# Fitting a nanobody to GroES

A proline on a strand of the co-chaperonin GroES sits where two loops of a nanobody, CDR1 and CDR3, meet. Around it, the target offers nonpolar strand residues and a long loop rich in glutamate and lysine.

The target's sequence: MNIRPLGDRVVVKMVETEETTKSGIVLPGSAKEKPQVAEVVAVGPGTVVDGKEVKMEVKVGDKVIISKYAGTEVKFDGQEYTILRQNDILAVVE

The starting nanobody: QVQLVESGGGLAKPGGSLRLSCVATGTIGFIYSMGWYRQAPGKDRELVAEIIGATNINYADSVKGRFTISRDDAKNAVYLQMSDLKSEDTAVYYCNIEIIYLGGNTYRLEDYWGQGTRVTVSS

A model of the two together, with the target as the first chain:
């Protein structure tokens, strides 16, 4: 993979779901959206904002939950990627 | 599998307080959401409060300012502090959690429910 993110950017690819919930009880009244899970494929070097270092807290191979509509989709060599800022990553799934 | 154990329900007077607890046990993946729902006799189950991710908290309008949801990640637990109870709060309260399990190059989202704990507020 030849996308090198700059600054606090992270390149991810979306992770596909196998199955939905198995409870058999539908969640009435909730507007909760399904999580968007992605895999980190490249990590930028970090940056400085207002004189403060922004350290990267993710690494290649991490599975992460990201904000809906976050980032910029790019197609490279027939593959779909999303370029995000670290702030668009809500959690690492361990 | 995962089991949810609810506690803290019971009888309260109007204006009183109760604290509901729900603890998840078993093979716990990544907890994506935790919440409380309630079902009054003759009515559909409705959202009371939910935590999505670490910090996104939503309340039903009918309980805002009176109920507080919180979580304890070390215990895999979610709580509902109920204050200023009203007769309209009488219902069975159900705990719900959603858990992400990672597999290979995929993931799945599993949805678990408690058996319910009864709250009765009598005037």
């Amino acid at each position: 993979m030849n996308i090198r993110p700059l600054g606090d950017r992270v390149v991810v690819k979306m992770v596909e779901t196998e199955e939905t919930t198995k409870s058999g009880i539908v969640l009435p009244g909730s507007a909760k959206e399904k999580p968007q899970v992605a895999e980190v494929v490249a990590v930028g070097p970090g940056t400085v904002v207002d004189g403060k270092e922004v350290k990267m807290e993710v690494k290649v191979g991490d599975k992460v939950i990201i904000s809906k509509y976050a980032g910029t989709e790019v197609k490279f060599d027939g593959q779909e990627y999303t370029i995000l800022r670290q702030n668009d990553i809500l959690a690492v799934v361990e | 599998q995962v089991q949810l154990v609810e506690s803290g329900g019971g009888l309260a007077k109007p204006g009183g307080s109760l604290r509901l607890s729900c603890v998840a046990t078993g093979t716990i993946g990544f907890i994506y959401s935790m919440g409380w729902y309630r079902q009054a006799p003759g009515k559909d189950r409705e959202l009371v409060a939910e935590i999505i991710g670490a910090t996104n908290i939503n309340y039903a309008d009918s309980v805002k300012g009176r109920f507080t949801i919180s979580r304890d990640d070390a215990k895999n637990a979610v709580y509902l502090q109920m204050s200023d109870l009203k007769s309209e709060d009488t219902a069975v309260y159900y705990c719900n959690i959603e858990i992400i399990y990672l597999g290979g190059n995929t993931y799945r989202l599993e949805d678990y429910w408690g058996q319910g704990t009864r709250v009765t507020v009598s005037s």

Numbering runs sequentially along each chain, not by an antibody scheme. The proline is target Pro35, initially covered by the binder's Tyr32, Ile100 and Leu109. Each step below changes the working design, the best nanobody so far. All structures and binding outcomes here come from computation, with nothing measured in the lab.

## What do arginine in place of Thr106 and tryptophan in place of Tyr107 do?

The nanobody is predicted to bind more tightly, and both changes enter the working design. Arg106 trades threonine's hydrogen bond to target Glu18 for a salt bridge with Glu16 and a hydrogen bond to the Thr17 backbone. Trp107 keeps the backbone pairing with target Glu16 and Glu18, while its larger ring spreads onto Pro35 and Gln36. Either change could account for the gain.

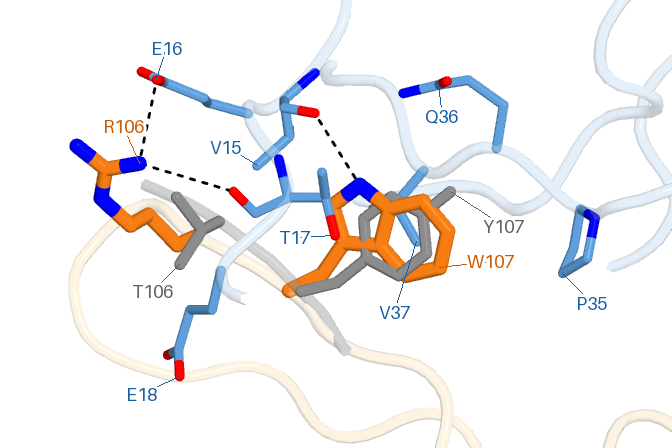
Tryptophan in place of Tyr107 and arginine in place of Thr106, old side chains gray and new ones orange, with target Val15 to Glu18 and Pro35 to Val37 in blue. Each close-up shows one of several predicted models, with close polar atoms joined by dashes; the text counts only contacts that most of the models share.

## What about serine in place of Gly103, with threonine in place of both Arg106 and Arg108?

A large loss is predicted, so the changes are dropped. The threonines still touch target Glu18, but the arginines' salt bridges to Glu16 and Glu18 disappear. Binder position 103 stays peripheral. Losing positive charge beside this acidic stretch is a plausible cause, though no change is isolated.

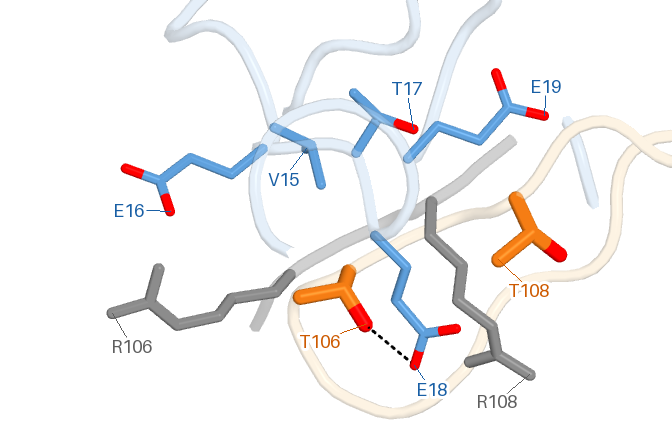
Threonine in place of Arg106 and Arg108, beside target Val15 to Glu19.

## How does leucine fare in place of Tyr32?

This version is predicted to bind far more weakly, and tyrosine stays. Its ring lies against target Pro35 and Ile65, and it hydrogen-bonds to the Glu33 backbone. With leucine, the nanobody cannot be placed reliably, so its contacts are unknown.

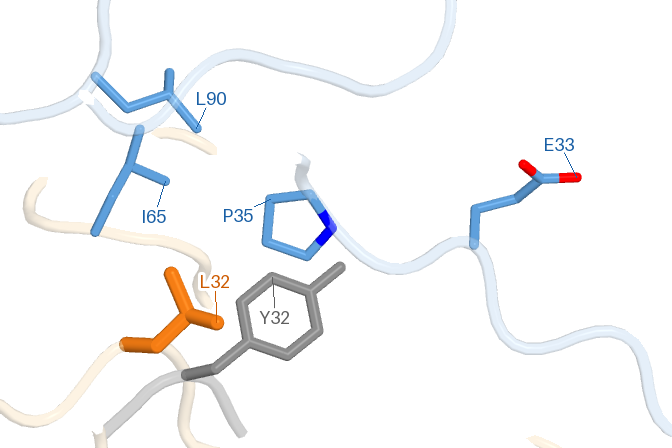
Leucine in place of Tyr32, with target Glu33, Pro35, Ile65 and Leu90.

## What happens with glycine in place of Glu110?

The change is predicted to be strongly deleterious and is discarded. Glu110 only grazes target Thr21, and the glycine version yields no dependable bound structure. Contacts do not explain the loss, though glycine might loosen CDR3.

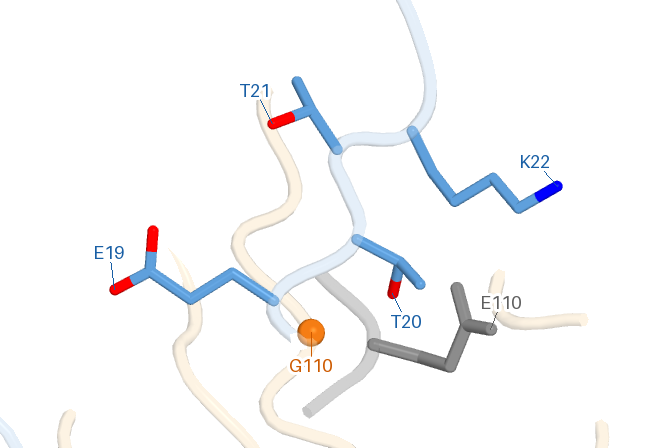
Glycine in place of Glu110, near target Glu19 to Lys22.

## What comes of glutamate in place of Ser33, threonine in place of Glu50 and phenylalanine in place of Asp111?

Together they are predicted to be roughly neutral, and the working design stands. Thr50 gives up glutamate's hydrogen bonds to target Ser30 and the Ala31 backbone. Phe111 settles against target Gly24 and Val26, whereas aspartate only brushed the loop, and the binder's new Glu33 finds no lasting partner. Gains and losses may cancel.

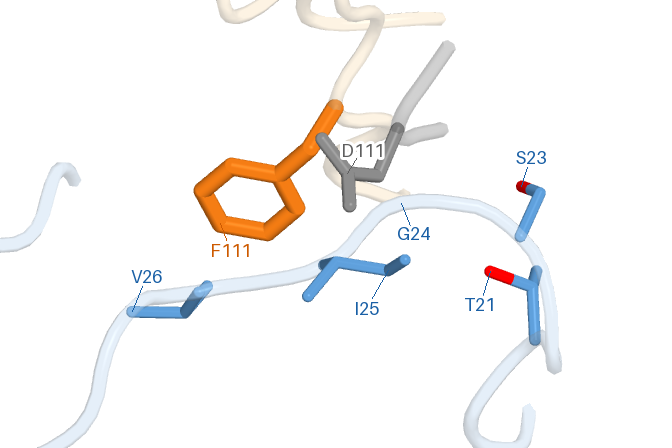
Phenylalanine in place of Asp111, with target Thr21 and Ser23 to Val26.

## What does histidine do in place of Tyr32?

It brings a predicted loss, so tyrosine remains. Histidine still meets target Pro35 but loses Ile65 and the hydrogen bond to the Glu33 backbone. The smaller ring probably cannot span this surface.

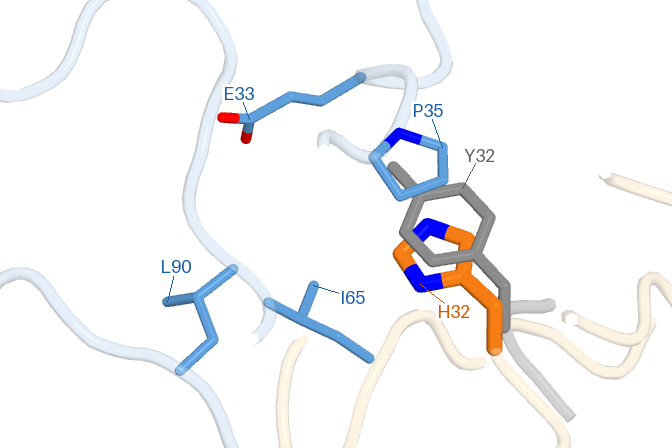
Histidine in place of Tyr32, with target Glu33, Pro35, Ile65 and Leu90.

## What about threonine in place of Ile52, leucine in place of Gly53 and isoleucine in place of Leu102?

The trio is predicted to be beneficial and is carried forward. Leu53 reaches target Ile65, where glycine had no side chain to offer. Ile102 shifts from target Lys63 to Val37 while keeping Val93. Thr52 stays against target Lys32, which also gains contacts with binder Ser33 and Glu50. Better nonpolar packing may contribute, but the credit cannot be divided.

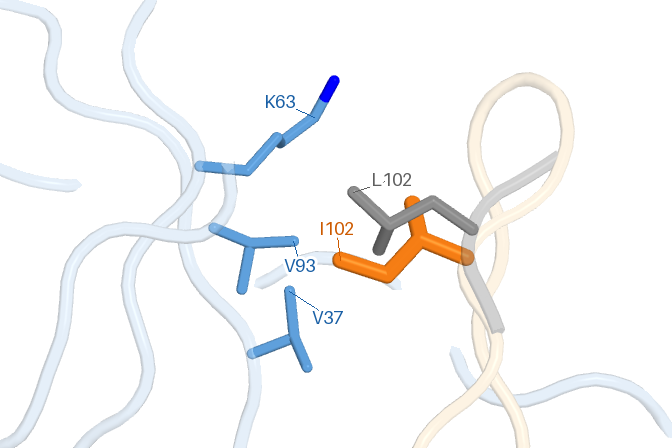
Isoleucine in place of Leu102, among target Val37, Lys63 and Val93.

## How do alanine in place of Asn58 and histidine in place of Ile100 fare?

Predicted binding is much weaker, and neither is kept. Ile100 rests on target Pro35 and Ile65, while Asn58 only skims target Ala31 and Lys32. A polar histidine may suit the nonpolar patch poorly, but with paired changes and no trustworthy model of the complex, that is conjecture.

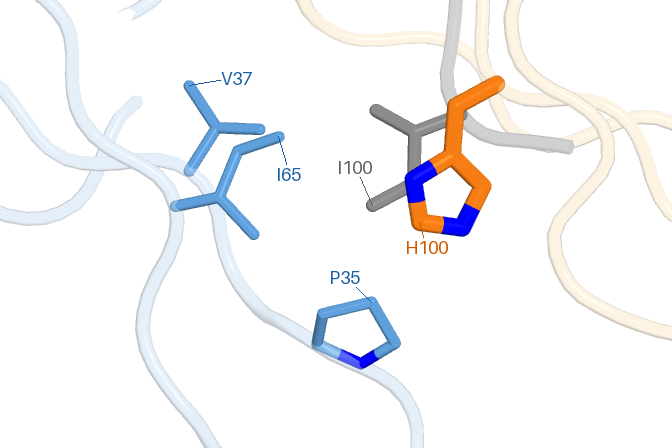
Histidine in place of Ile100, with target Pro35, Val37 and Ile65.

## What happens with leucine in place of Ile102, threonine in place of Arg106 and tyrosine in place of Trp107?

Restoring these starting residues is predicted to be deleterious, so the working design is unchanged. Leu102 leaves target Val37 for Lys63, Thr106 lacks arginine's hydrogen bond to the target's Thr17 backbone, and Tyr107 loses target Gln36. Contacts around target Lys32 also rearrange, leaving no single cause apparent.

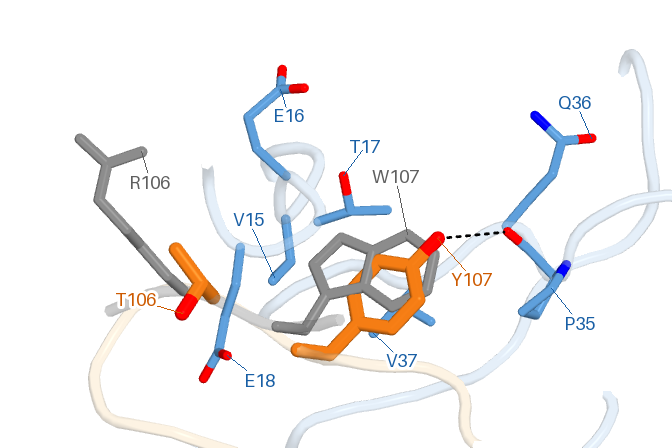
Tyrosine in place of Trp107 and threonine in place of Arg106, with target Val15 to Glu18 and Pro35 to Val37.

## What does isoleucine do in place of Trp107?

The result is a large predicted loss, and tryptophan stays. Isoleucine preserves the backbone pairing with target Glu16 and Glu18 but loses Pro35, Gln36 and the hydrogen bond to the Val15 backbone. The pairing alone appears insufficient without the broad ring.

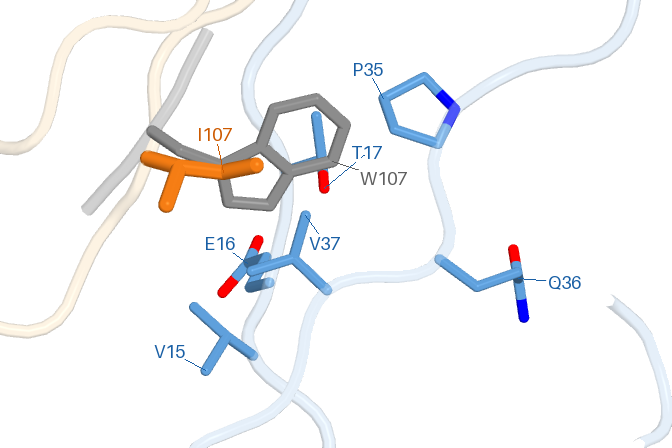
Isoleucine in place of Trp107, with target Val15 to Thr17 and Pro35 to Val37.

## How does tryptophan fare in place of Tyr32?

This nanobody is predicted to bind more tightly and becomes the working design. Tryptophan keeps tyrosine's contacts and adds packing against target Glu33, Lys34, Ser67 and Leu90. Nearby, binder Thr52 gains a hydrogen bond to target Glu33 and binder Ala54 meets target Leu90, though binder Leu53 leaves target Ile65. Given the leucine and histidine results, this position seems to favor a large ring with a far-reaching hydrogen-bond donor.

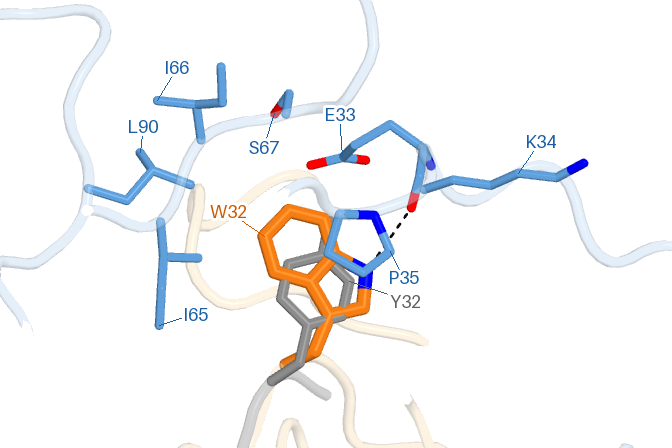
Tryptophan in place of Tyr32, with target Glu33 to Pro35, Ile65 to Ser67 and Leu90.

## What comes of valine in place of Ile102 and tryptophan in place of Asn105?

Predicted binding hardly moves, and neither is adopted. Valine covers target Val37 and Val93 as isoleucine does. Despite its bulk, Trp105 remains, like asparagine, at the fringe of target Val15 and Glu16.

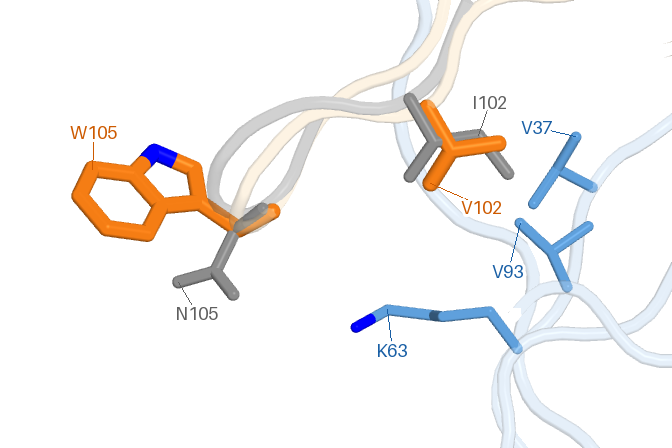
Valine in place of Ile102 and tryptophan in place of Asn105, with target Val37, Lys63 and Val93.

## What about valine in place of Ile102 alone?

It is predicted to be essentially neutral, so isoleucine remains. Both branched side chains touch target Val37 and Val93, suggesting that isoleucine's extra carbon adds little.

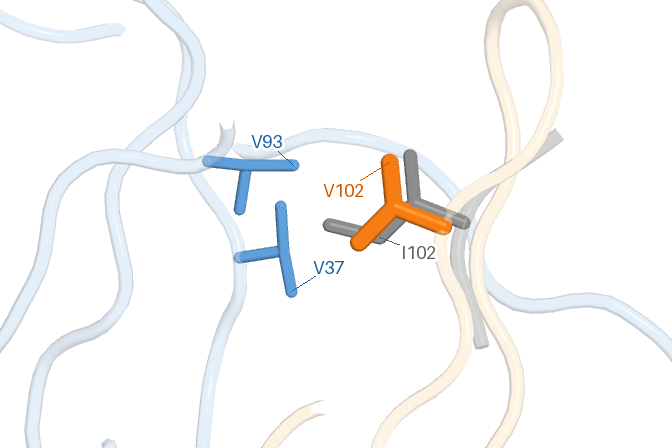
Valine in place of Ile102, beside target Val37 and Val93.

## What does tyrosine do in place of Trp107 on its own?

The nanobody is predicted to bind far more weakly, and tryptophan is retained. Tyrosine keeps the backbone pairing and reaches target Pro35, hydrogen-bonding to its backbone instead of Val15's. However, it loses target Gln36, and binder Trp32 and Ala54 slip off target Leu90. Isoleucine also misses Gln36, so that contact may be part of tryptophan's advantage.

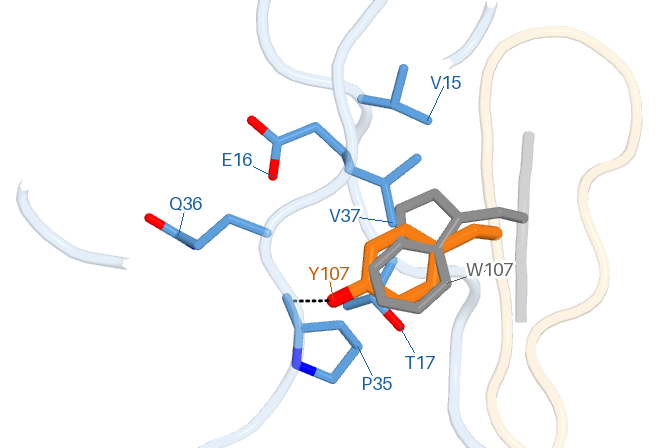
Tyrosine in place of Trp107, with target Val15 to Thr17 and Pro35 to Val37.

## How does glutamine fare in place of Asn105?

No appreciable difference is predicted, and asparagine stays. Either amide makes only glancing contact with target Val15 and Glu16, so this position probably contributes little.

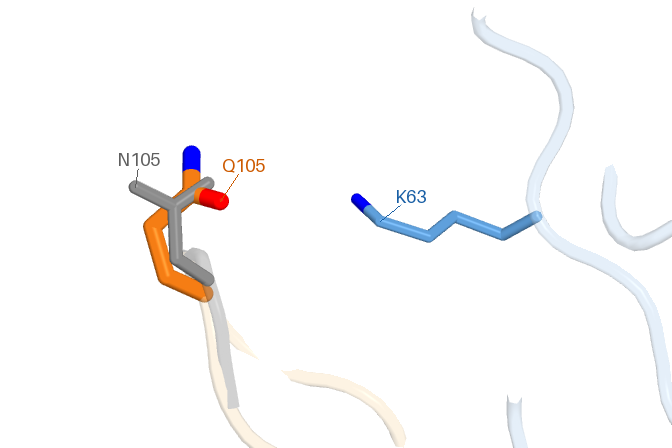
Glutamine in place of Asn105, near target Lys63.

## What happens with phenylalanine in place of Ile102, proline in place of Glu110 and alanine in place of Asp111?

The combination is predicted to be deleterious and is set aside. Phe102 adds target Lys63 to Val37 and Val93, but Pro110 and Ala111 lose their predecessors' faint contacts around target Lys22. Binder Trp107 also lets go of target Gln36. The changes may reshape CDR3, though none can be singled out.

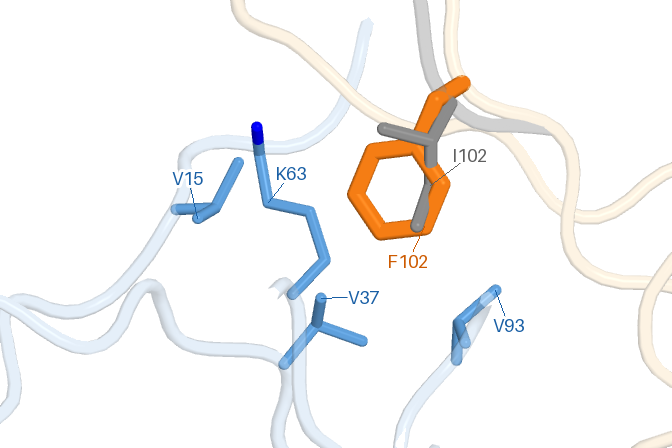
Phenylalanine in place of Ile102, with target Val15, Val37, Lys63 and Val93.

## The resulting design and what GroES wants

The best design overall carries Trp32, Thr52, Leu53, Ile102, Arg106 and Trp107, and is predicted to bind far more tightly than the starting nanobody.

Its sequence: QVQLVESGGGLAKPGGSLRLSCVATGTIGFIWSMGWYRQAPGKDRELVAEITLATNINYADSVKGRFTISRDDAKNAVYLQMSDLKSEDTAVYYCNIEIIYIGGNRWRLEDYWGQGTRVTVSS

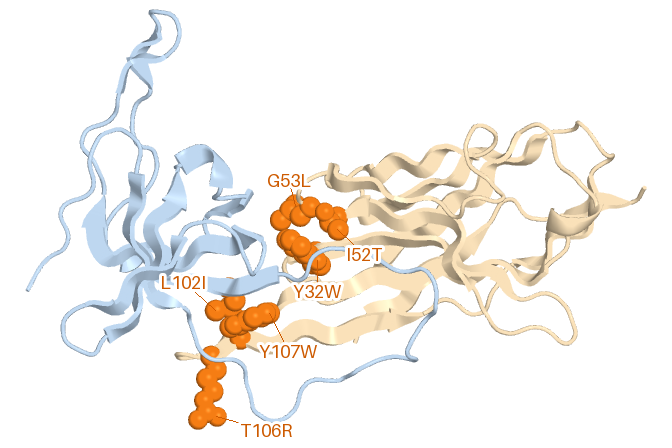
The final complex, with GroES pale blue, the nanobody pale orange and side chains that differ from the start as orange spheres.

The predictions favor tryptophan at binder positions 32 and 107, both touching target Pro35, with the first extending to Ile65 and Leu90 and the second to Gln36. Binder position 102 accepts isoleucine or valine against target Val37 and Val93, while binder position 105 appears tolerant.

Grouped changes lend less certain support to the binder's Thr52, nonpolar Leu53 and Ile100, and arginines at 106 and 108 beside the target's glutamates. The predictions argue against glycine at binder position 110, despite that position's scant contact, and against smaller side chains at 32 or 107.